# Reading a binder interface, one mutation at a time

A tyrosine sits at the heart of this site, offering a binder an aromatic face and a hydroxyl group in the middle of a largely helical surface. It belongs to a DUF1492 domain-containing protein from *Streptococcus*, and the binder is a 63-residue minibinder.

Target sequence, possibly one domain of the protein: MNKMTIINRLKNLKTIDIEIMSKRQEIVSLRSKVLKSPQFTNMPKGTHFGNATEKLNLQIIDDTDRINKEIAELYSERQILIRAIDSLDNNLERNVIRLYYLNNYTWLEISRQLNWSIRQLQRFKDNGVAKLEKILVN

That tyrosine is Tyr75. Around it the target shows a small greasy patch (Ile71, Ala72), an acidic stretch (Asp62, Asp65) and several basic residues (Arg24, Lys69, Arg78). Every structure and every outcome described here was computed, and none was measured in an experiment.

The binder met this surface with its first two helices and the loop between them. It began as the first working design.

Starting design: SQEERERELIEAVRILAEEGELDTAIDFARRILEKMRARGGNPRLIRELERLLREIERRRRAQ

The two are predicted to dock like this:
Amino acid sequence: MNKMTIINRLKNLKTIDIEIMSKRQEIVSLRSKVLKSPQFTNMPKGTHFGNATEKLNLQIIDDTDRINKEIAELYSERQILIRAIDSLDNNLERNVIRLYYLNNYTWLEISRQLNWSIRQLQRFKDNGVAKLEKILVN
Amino acid sequence: SQEERERELIEAVRILAEEGELDTAIDFARRILEKMRARGGNPRLIRELERLLREIERRRRAQ
């Protein structure tokens, strides 16, 4: 298993909810294929095409199970990162990292909300990220 | 190994349930259980998944 840097893990966090949603839609699409297959719905049992339809359905089930496992892994990664971020003892470092990586605020929006310059906010972010590296040792 | 894969799948079910995806977790658990029984999977892991499935089903009914 490849180890990723903390900054790459945090970058992935920004899109993790979108990735989960996309994978759920993939499952819905796969389930729709099983329900709408005319060979499956209307074929007499035991036909030559029945074996091919069975193999397709087994592949769809395997793909669905694989995707559900991937969704669970994404949820697990999100919770690991959130717990680590919430363990930061400096309120500004914690809040800046949450707003930027979890809530997807722009630096300008964070600056307006917290009343710090963007340069100062990025220093808080860098300090917090360095602490996260120590917490999330692999 | 097959046992490692089975443990990973059971953990995935648990995580989905923890996240509140009870219908998904139930459907996934039932399919995993079917595959494990058909392949002769580890009996202790089958019992663990059966217990987990019943727990998730109870939680869904309580909502």
């Amino acid at each position: 298993m490849n180890k990723m840097t903390i900054i790459n893990r945090l970058k992935n966090l920004k899109t993790i909810d979108i990735e989960i949603m996309s994978k759920r839609q993939e499952i819905v699409s796969l389930r729709s294929k099983v329900l709408k297959s005319p060979q499956f719905t209307n074929m007499p049992k035991g036909t030559h095409f029945g074996n091919a339809t069975e193999k397709l359905n087994l592949q769809i089930i395997d793909d669905t199970d694989r995707i559900n496992k991937e969704i669970a892994e994404l949820y697990s990664e999100r919770q690991i990162l959130i717990r680590a971020i919430d363990s930061l003892d400096n309120n500004l470092e914690r809040n800046v990292i949450r707003l930027y990586y979890l809530n997807n605020y722009t630096w300008l929006e964070i600056s307006r909300q917290l009343n710090w310059s963007i340069r100062q906010l990025q220093r808080f972010k860098d300090n917090g990220v360095a602490k996260l590296e120590k917490i999330l040792v692999n | 190994s097959q046992e490692e894969r089975e443990r990973e799948l059971i953990e995935a079910v648990r995580i989905l349930a923890e996240e509140g995806e009870l219908d998904t977790a139930i459907d996934f658990a039932r399919r995993i259980l079917e595959k494990m029984r058909a392949r002769g999977g580890n009996p202790r892991l089958i019992r663990e998944l059966e217990r987990l499935l019943r727990e998730i089903e109870r939680r869904r009914r309580a909502q």

## 1. Leu9His, Glu21Asp and Phe28Met

Leu9, on the binder's helix 1, packed against the target's Lys69. Glu21, in the loop, formed a salt bridge with Arg24 and both hydrogen-bonded to and packed on Tyr75. Phe28, on helix 2, covered Asp65, Asn68 and Lys69.

Per the model, binding after these three mutations moved downward relative to the working design, which was kept. The new side chains had no reliably predicted placement. One plausible factor is that methionine lacks phenylalanine's flat aromatic ring, but the three effects cannot be separated.

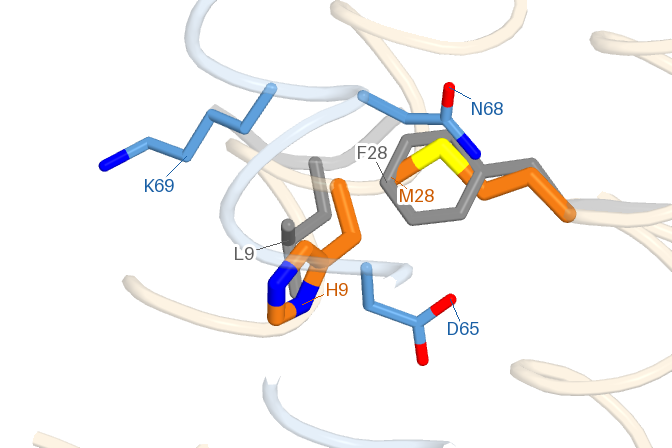
Close-up of Phe28Met and Leu9His, with old side chains in gray, new ones in orange and the target's Asp65, Asn68 and Lys69 in blue. The close-ups each come from a single predicted structure, whose polar contacts are dashed; some don't hold up in repeat predictions, and the text doesn't count them.

## 2. Glu8Asp, Ile15Ala and Glu21Gln

Glu8, on helix 1, made a salt bridge with the target's Lys69, and Ile15, farther along the same helix, packed on Ala72. Glu21 was again the loop residue paired with Arg24 and Tyr75.

Let's talk about this trio. It was predicted to hurt binding to the target, so the working design stood. The model gave no dependable view of the new contacts. The mutations shortened one acid, shrank a greasy side chain and removed a charge facing Arg24, and any of these could have contributed.

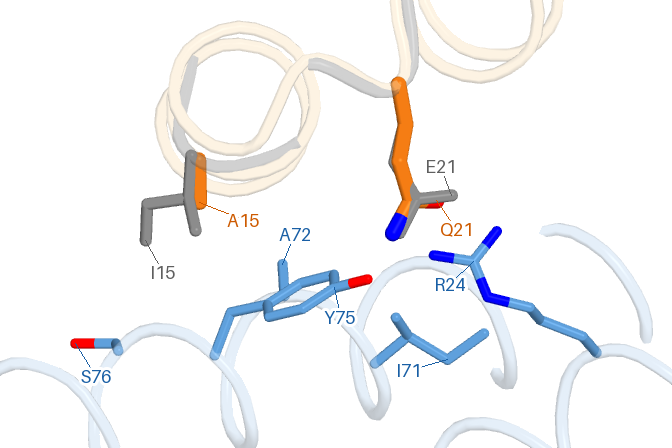
Close-up of Glu21Gln and Ile15Ala, laid onto the earlier design's pose, with the target's Arg24, Ile71, Ala72, Tyr75 and Ser76.

## 3. Lys35His

Lys35, on helix 2, reached the acidic stretch of the target and formed salt bridges with Asp62 and Asp65. This candidate changed nothing else.

Lys35His yielded a binder predicted to grip the target less firmly than the working design, which remained in place. Where the histidine would settle could not be said with confidence. Because the mutation was made alone, the predicted loss belongs to it. Histidine is shorter than lysine and mostly uncharged at neutral pH, so it was probably a poorer partner for two aspartates.

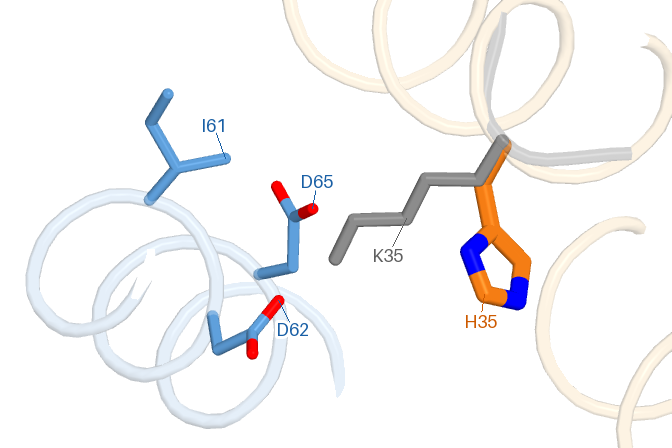
Close-up of Lys35His, laid onto the earlier design's pose, with the target's Ile61, Asp62 and Asp65.

## 4. Arg5Glu, Glu11His and Leu16Phe

All three positions lie on helix 1. Arg5 and Glu11 had no steady contact with the target, while Leu16 packed on Ala72 and Tyr75.

The triple mutant vs. the working design: predicted stronger, and it became the new working design. Phe16 now covered Asn68 and Ile71 as well as Ala72 and Tyr75. His11 only grazed Ser76, and Ile15 extended its packing to Tyr75 and Ser76, though Glu21 no longer packed on Tyr75. The larger aromatic side chain at 16 may explain much of the gain, but the candidate did not isolate it.

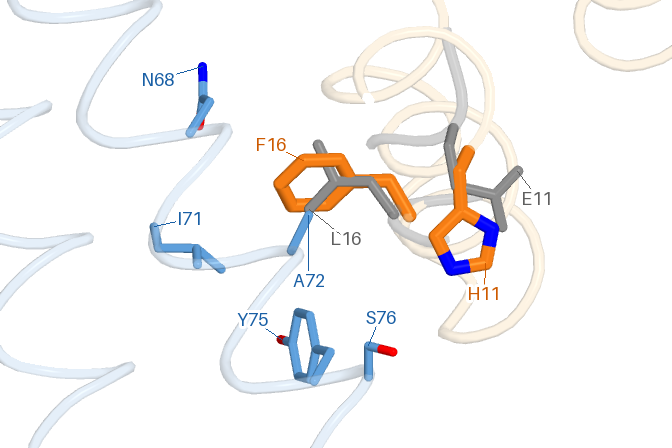
Close-up of Leu16Phe and Glu11His with the target's Asn68, Ile71, Ala72, Tyr75 and Ser76.

## 5. Phe16Val, Arg31Gly and Lys35Gln

Phe16 held the four-residue patch just described. On helix 2, Arg31 packed on and salt-bridged the target's Asp65, and Lys35 paired with Asp62 and Asp65.

Relative to the working design, this combination seemed, in the model, to disfavor complex formation strongly, and it was dropped. No trustworthy new contacts emerged. The mutations removed two positive charges facing acidic residues and replaced a large aromatic with a small side chain, a likely but undivided set of causes.

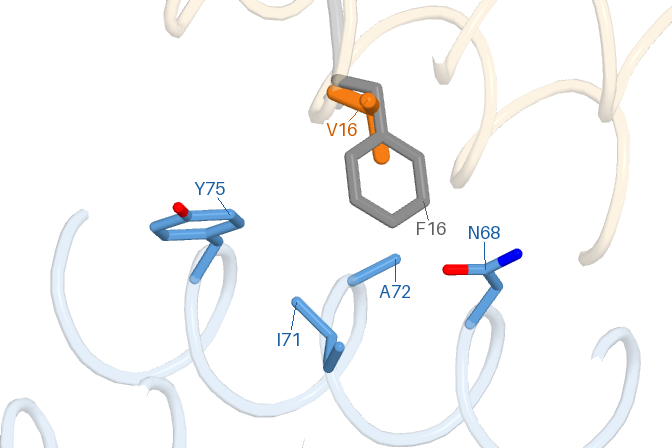
Close-up of Phe16Val, laid onto the earlier design's pose, with the target's Asn68, Ile71, Ala72 and Tyr75.

## 6. Glu8Gln, Ala12Val and Lys35Tyr

Glu8 still formed its salt bridge with the target's Lys69, and Lys35 its pair with Asp62 and Asp65. Ala12, on helix 1 between the two regions, made only slight contact with Ala72.

Predicted engagement of the target by this variant waned sharply, and the working design was unchanged. The modelled arrangement was too uncertain to read contact by contact. Two charged side chains that had faced opposite charges became neutral, which probably mattered. The part played by Val12 is unknown.

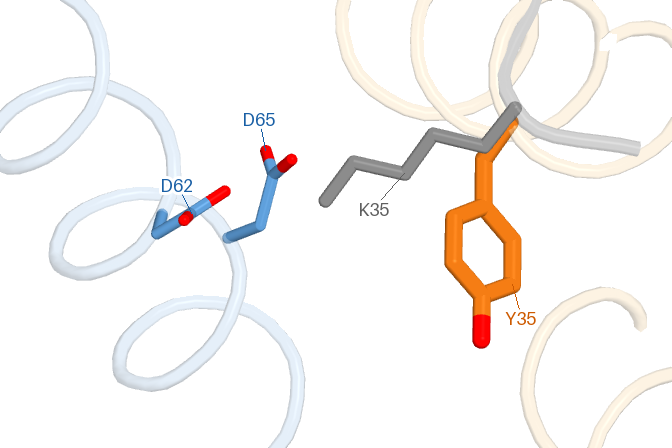
Close-up of Lys35Tyr, laid onto the earlier design's pose, with the target's Asp62 and Asp65.

## 7. Glu8Ser and Ile32Gln

Glu8 began with its salt bridge to the target's Lys69. Ile32, on helix 2, had no steady contact.

Per the model, binding after the two mutations moved upward relative to the working design, and the pair was carried forward. Ser8 kept hold of Lys69 through a hydrogen bond, while Gln32 gained one to Asp65. Elsewhere, His11 hydrogen-bonded to Ser76 and Glu18 to Gln79. A polar side chain at 32 plausibly suits an acidic neighbor better than isoleucine does, though the pair was never split.

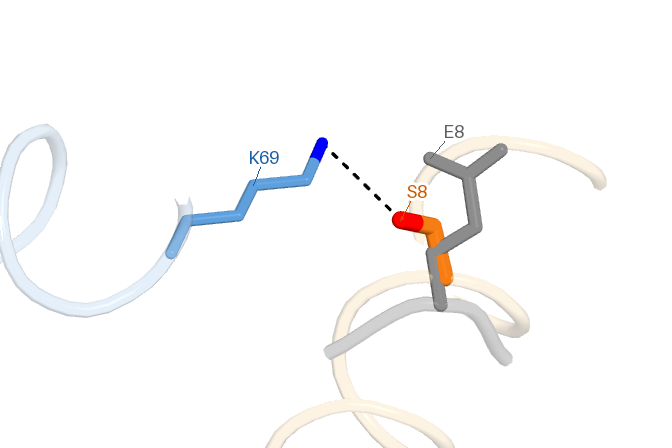
Close-up of Glu8Ser with the target's Lys69.

## 8. Phe16Leu, Glu19Tyr and Glu21Asp

Phe16 covered Asn68, Ile71, Ala72 and Tyr75. Glu19, near the end of helix 1, packed on the target's Tyr75 and hydrogen-bonded to Gln79. Glu21 bridged to Arg24 and hydrogen-bonded to Tyr75.

Let's talk about this set. It was predicted to hurt binding, and the working design was retained. Leu16 kept only Ile71 and Ala72. Tyr19 packed on Tyr75 and Gln79, with hydrogen bonds to both, the one to Tyr75 coming from its backbone. Asp21 merely brushed Arg24, perhaps because aspartate is shorter than glutamate. Leu9 gained packing on Lys69, but Glu18 lost its bond to Gln79.

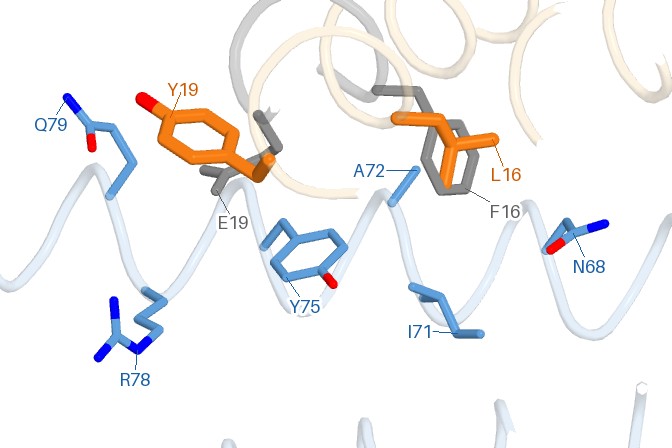
Close-up of Phe16Leu and Glu19Tyr with the target's Asn68, Ile71, Ala72, Tyr75, Arg78 and Gln79.

## 9. Phe28Val

Phe28, on helix 2, packed on the target's Asp65 and Asn68. It was the only residue changed.

Phe28Val yielded a binder predicted to grip the target far less firmly than the working design, which was kept. Val28 still packed on Asn68 but no longer on Asp65. The hydrogen bonds from His11 to Ser76 and from Gln32 to Asp65 also disappeared. Valine is much smaller and has no aromatic ring, so it probably left part of this surface uncovered.

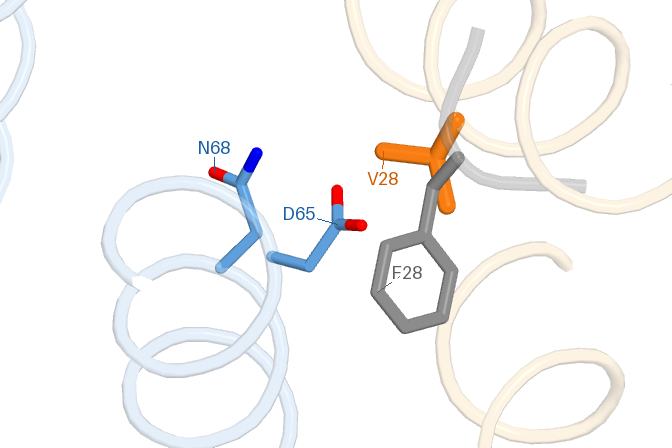
Close-up of Phe28Val with the target's Asp65 and Asn68.

## 10. Leu9Ser and Glu55Arg

Leu9 made only light contact with the target's Lys69. Glu55, on helix 3, had no steady contact.

The double mutant vs. the working design: predicted stronger, and it took over as the working design. Ser9 formed a hydrogen bond to Lys69, Glu19 gained a salt bridge with Arg78, and Phe28 added packing on Lys69. Arg55 still touched nothing steadily. A small polar side chain may suit the charged lysine better than leucine, but the contribution of Arg55 remains unresolved.

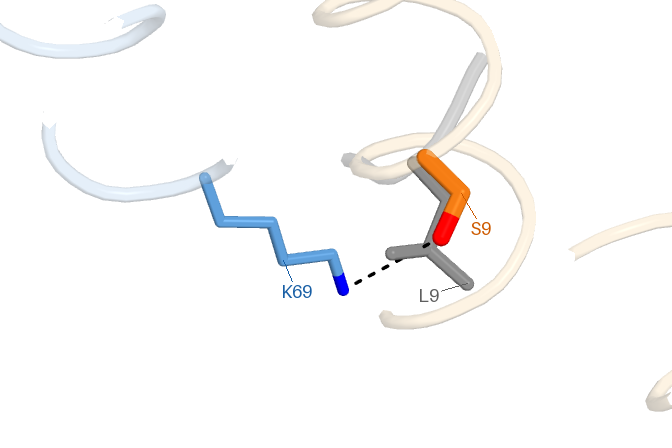
Close-up of Leu9Ser with the target's Lys69.

## 11. Ile15Trp and Glu21Tyr

Ile15 packed on the target's Ala72, Tyr75 and Ser76. Glu21 held Arg24 by a salt bridge and Tyr75 by a hydrogen bond.

Relative to the working design, the pair seemed, in the model, to disfavor complex formation by a wide margin, and it went no further. The new side chains could not be placed confidently. Tryptophan is far bulkier than isoleucine, and tyrosine offers no negative charge to Arg24. Either change could have been responsible.

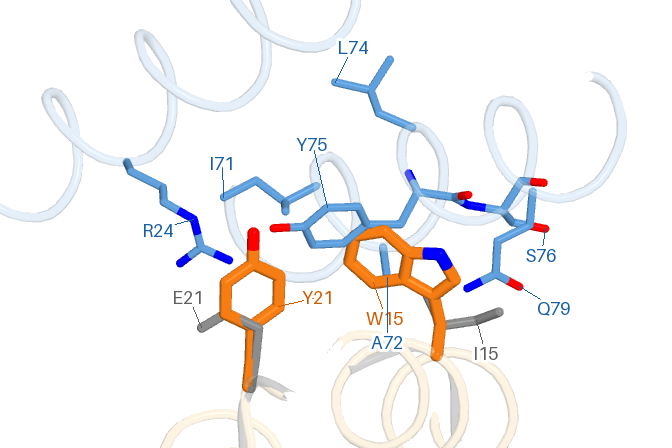
Close-up of Ile15Trp and Glu21Tyr, laid onto the earlier design's pose, with the target's Arg24, Ile71, Ala72, Leu74, Tyr75, Ser76 and Gln79.

## 12. Glu19Gly, Glu21Asp and Gln32Met

Glu19 now packed on the target's Tyr75, salt-bridged Arg78 and hydrogen-bonded to Gln79. Glu21 paired with Arg24 and Tyr75, and Gln32 hydrogen-bonded to Asp65.

Predicted engagement of the target by the triple mutant waned markedly, leaving the working design in place. Its interface could not be modelled reliably. Glycine has no side chain with which to replace Glu19's contacts, a probable cost, though the other two mutations may have added to it.

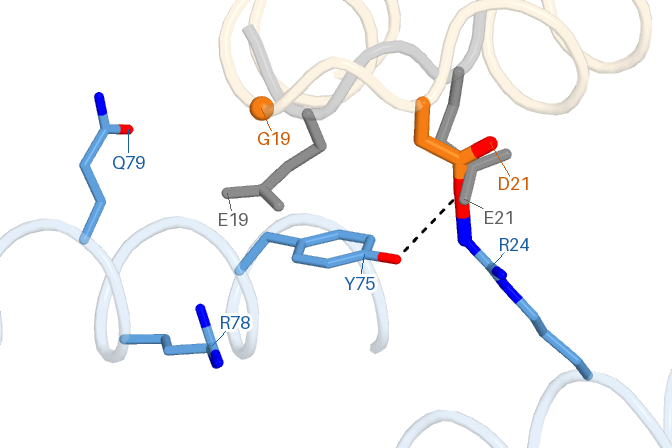
Close-up of Glu21Asp and Glu19Gly with the target's Arg24, Tyr75, Arg78 and Gln79.

## 13. Ile15Val, Glu21Met and Arg31Glu

Ile15 packed on the target's Ala72, Tyr75 and Ser76, and Glu21 paired with Arg24 and Tyr75. Arg31 both packed on and salt-bridged Asp65.

Per the model, binding after these mutations moved steeply downward relative to the working design, which survived. No firm contacts could be assigned to the new residues. Glu31 would place a negative charge where a positive one had faced Asp65, so repulsion is a reasonable suspicion, but not an isolated cause.

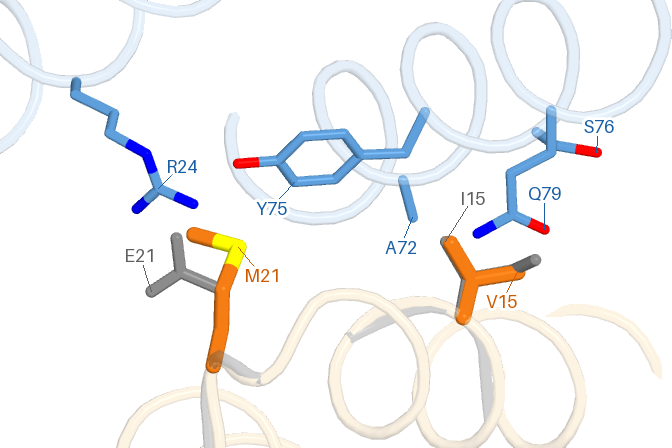
Close-up of Ile15Val and Glu21Met, laid onto the earlier design's pose, with the target's Arg24, Ala72, Tyr75, Ser76 and Gln79.

## 14. Phe16Val and Glu18Tyr

Phe16 covered the target's Asn68, Ile71, Ala72 and Tyr75. Glu18, also on helix 1, had only a marginal contact with Gln79.

Let's talk about this double mutant. It was predicted to hurt binding badly, and the working design stayed put. The new contacts were too uncertain to describe. Since Phe16 had much more to lose than Glu18, shrinking it is the likelier cause, though the data do not separate the two.

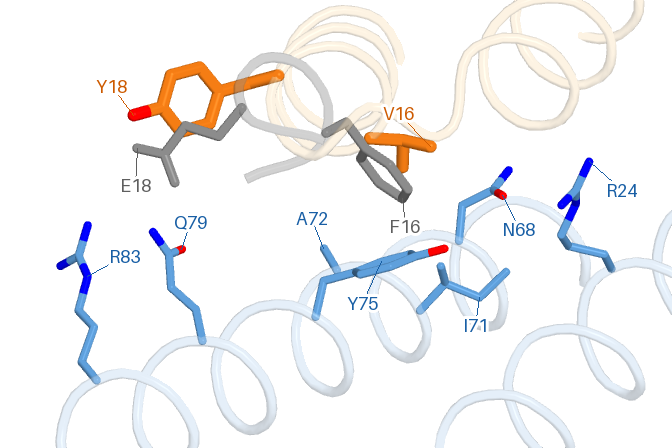
Close-up of Phe16Val and Glu18Tyr with the target's Arg24, Asn68, Ile71, Ala72, Tyr75, Gln79 and Arg83.

## 15. Glu18Asn and Glu19Ile

Glu18 lightly touched the target's Gln79. Its neighbor Glu19 combined packing on Tyr75 with a salt bridge to Arg78 and a hydrogen bond to Gln79.

The double mutant yielded a binder predicted to grip the target much less firmly than the working design, and it was set aside. Asn18 kept the same light touch. Ile19 still packed on Tyr75 but lost both polar contacts, as expected for a greasy side chain. Ile15 lost Tyr75, Phe16 lost Asn68, and Glu21 lost its hydrogen bond to Tyr75. New contacts to Lys69 from Ser8 and the backbone of Glu5 did not make up the difference.

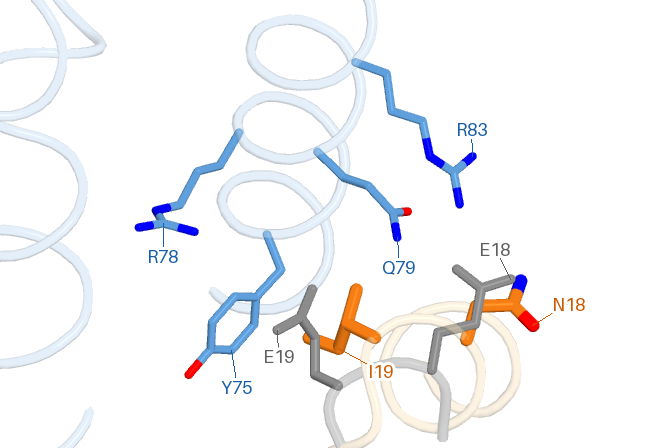
Close-up of Glu19Ile and Glu18Asn with the target's Tyr75, Arg78, Gln79 and Arg83.

## 16. Glu5Met and Ile15Val

Glu5, near the start of helix 1, just touched the target's Lys69. Ile15 packed on Ala72, Tyr75 and Ser76.

The double mutant vs. the working design: predicted far weaker, and not adopted. Met5 kept the same faint contact with Lys69, whereas Val15 held Ala72 and Tyr75 but lost Ser76. Valine's smaller size could account for that lost contact. So small a change does not fully explain so large a predicted drop.

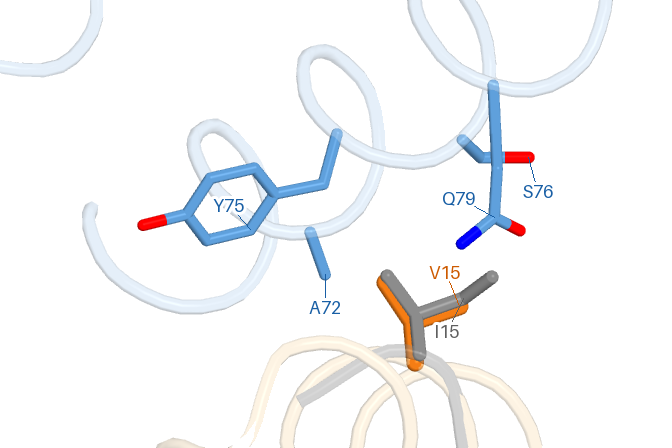
Close-up of Ile15Val with the target's Ala72, Tyr75, Ser76 and Gln79.

## 17. Ala12Glu, Glu19Asn and Lys35Glu

Ala12 lightly touched the target's Ala72. Glu19 held Tyr75, Arg78 and Gln79, and Lys35 formed a salt bridge with Asp65.

Relative to the working design, this trio seemed, in the model, to disfavor complex formation heavily, so nothing was carried forward. The new contacts could not be resolved. Lys35Glu set a negative charge toward an acidic part of the target, a probable source of repulsion, but the other two mutations may also have done harm.

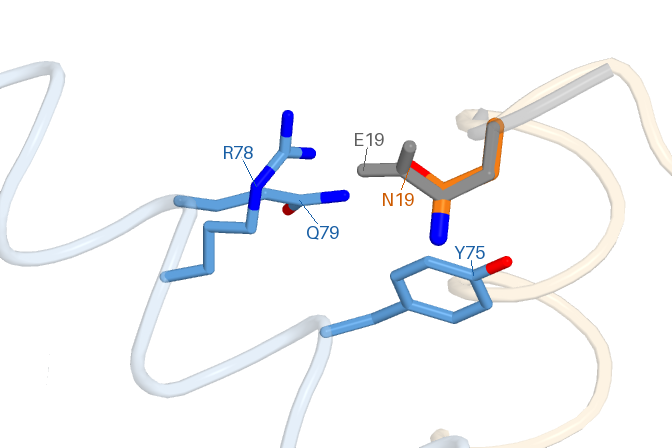
Close-up of Glu19Asn, laid onto the earlier design's pose, with the target's Tyr75, Arg78 and Gln79.

## 18. Val13Ala

Val13 lies on helix 1 but had no steady contact with the target. It was changed alone.

Predicted engagement of the target by the Val13Ala variant intensified, and it became the working design. Ala13 touched the target no more than valine had. The gain therefore belongs to this mutation, but the contacts do not explain it.

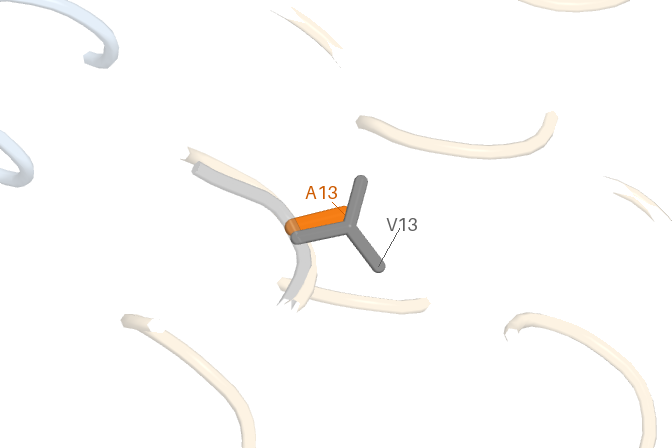
Close-up of Val13Ala, with no target residue close enough to be drawn.

## 19. Glu18Asp and Arg31Asp

Glu18 made slight contact with the target's Gln79 and Arg83. Arg31 packed on Ile61 and Asp65 and formed a salt bridge with Asp65.

Per the model, binding after the two mutations moved far downward relative to the working design, which was left unchanged. The new side chains had no settled position. Asp31 would bring a negative charge toward Asp65 in place of a positive one, the likelier problem of the two, though not a proven one.

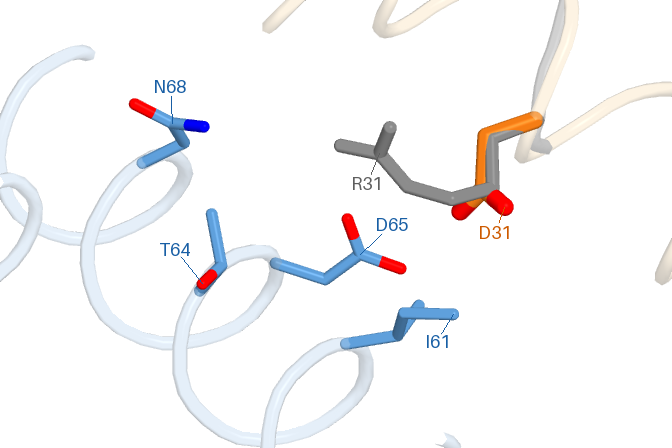
Close-up of Arg31Asp, laid onto the earlier design's pose, with the target's Ile61, Thr64, Asp65 and Asn68.

## The overall best design

The best design was the one that gained Val13Ala. It differed from the start by Arg5Glu, Glu8Ser, Leu9Ser, Glu11His, Val13Ala, Leu16Phe, Ile32Gln and Glu55Arg, and was predicted to bind far better.

Overall best design: SQEEEERSSIHAARIFAEEGELDTAIDFARRQLEKMRARGGNPRLIRELERLLRRIERRRRAQ

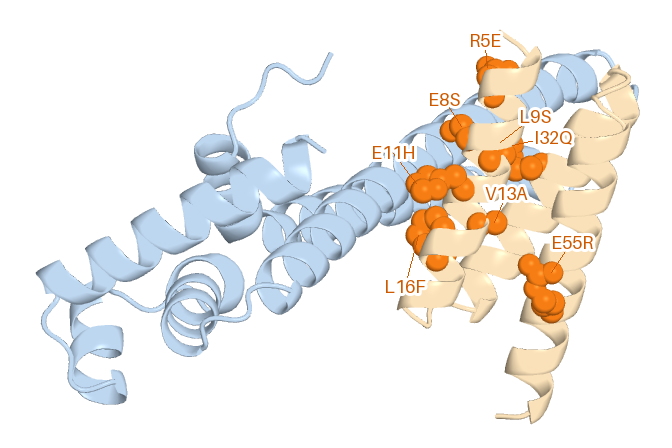
The whole final complex, with the target in pale blue, the binder in pale orange and the side chains that differ from the start as orange spheres.

## What this target wants from a binder

The predictions favored a greasy center with charged and polar residues around it. Position 16 called for a large aromatic: phenylalanine covered Asn68, Ile71, Ala72 and Tyr75, and every candidate that returned it to leucine or valine fared worse, always with other mutations present. Position 28 also favored phenylalanine, and there the valine result stood alone. At 15, isoleucine outlasted alanine, valine and tryptophan, although each was tested in company.

Toward Asp62 and Asp65, the predictions favored positive charge at 31 and 35. Lys35His was damaging by itself, while neutral or acidic replacements at either position appeared only in losing combinations. Glutamine at 32 fitted the same acidic neighborhood.

At 21, glutamate met both Arg24 and Tyr75, and no substitute, not even aspartate, appeared in an improved design. Glutamate at 19 likewise served Tyr75 and Gln79, and at times Arg78. Near Lys69, small polar serines at 8 and 9 were accepted in improved combinations, with Ser9 holding the lysine in the final model. His11 added a hydrogen bond to Ser76.

The things to avoid, on these predictions, are shrinking the aromatics at 16 and 28, placing negative charge opposite Asp62 and Asp65, and giving up the glutamates at 19 and 21. Val13Ala adds a caution: a residue with no contact at the interface can still shift the prediction, for reasons the contacts do not reveal.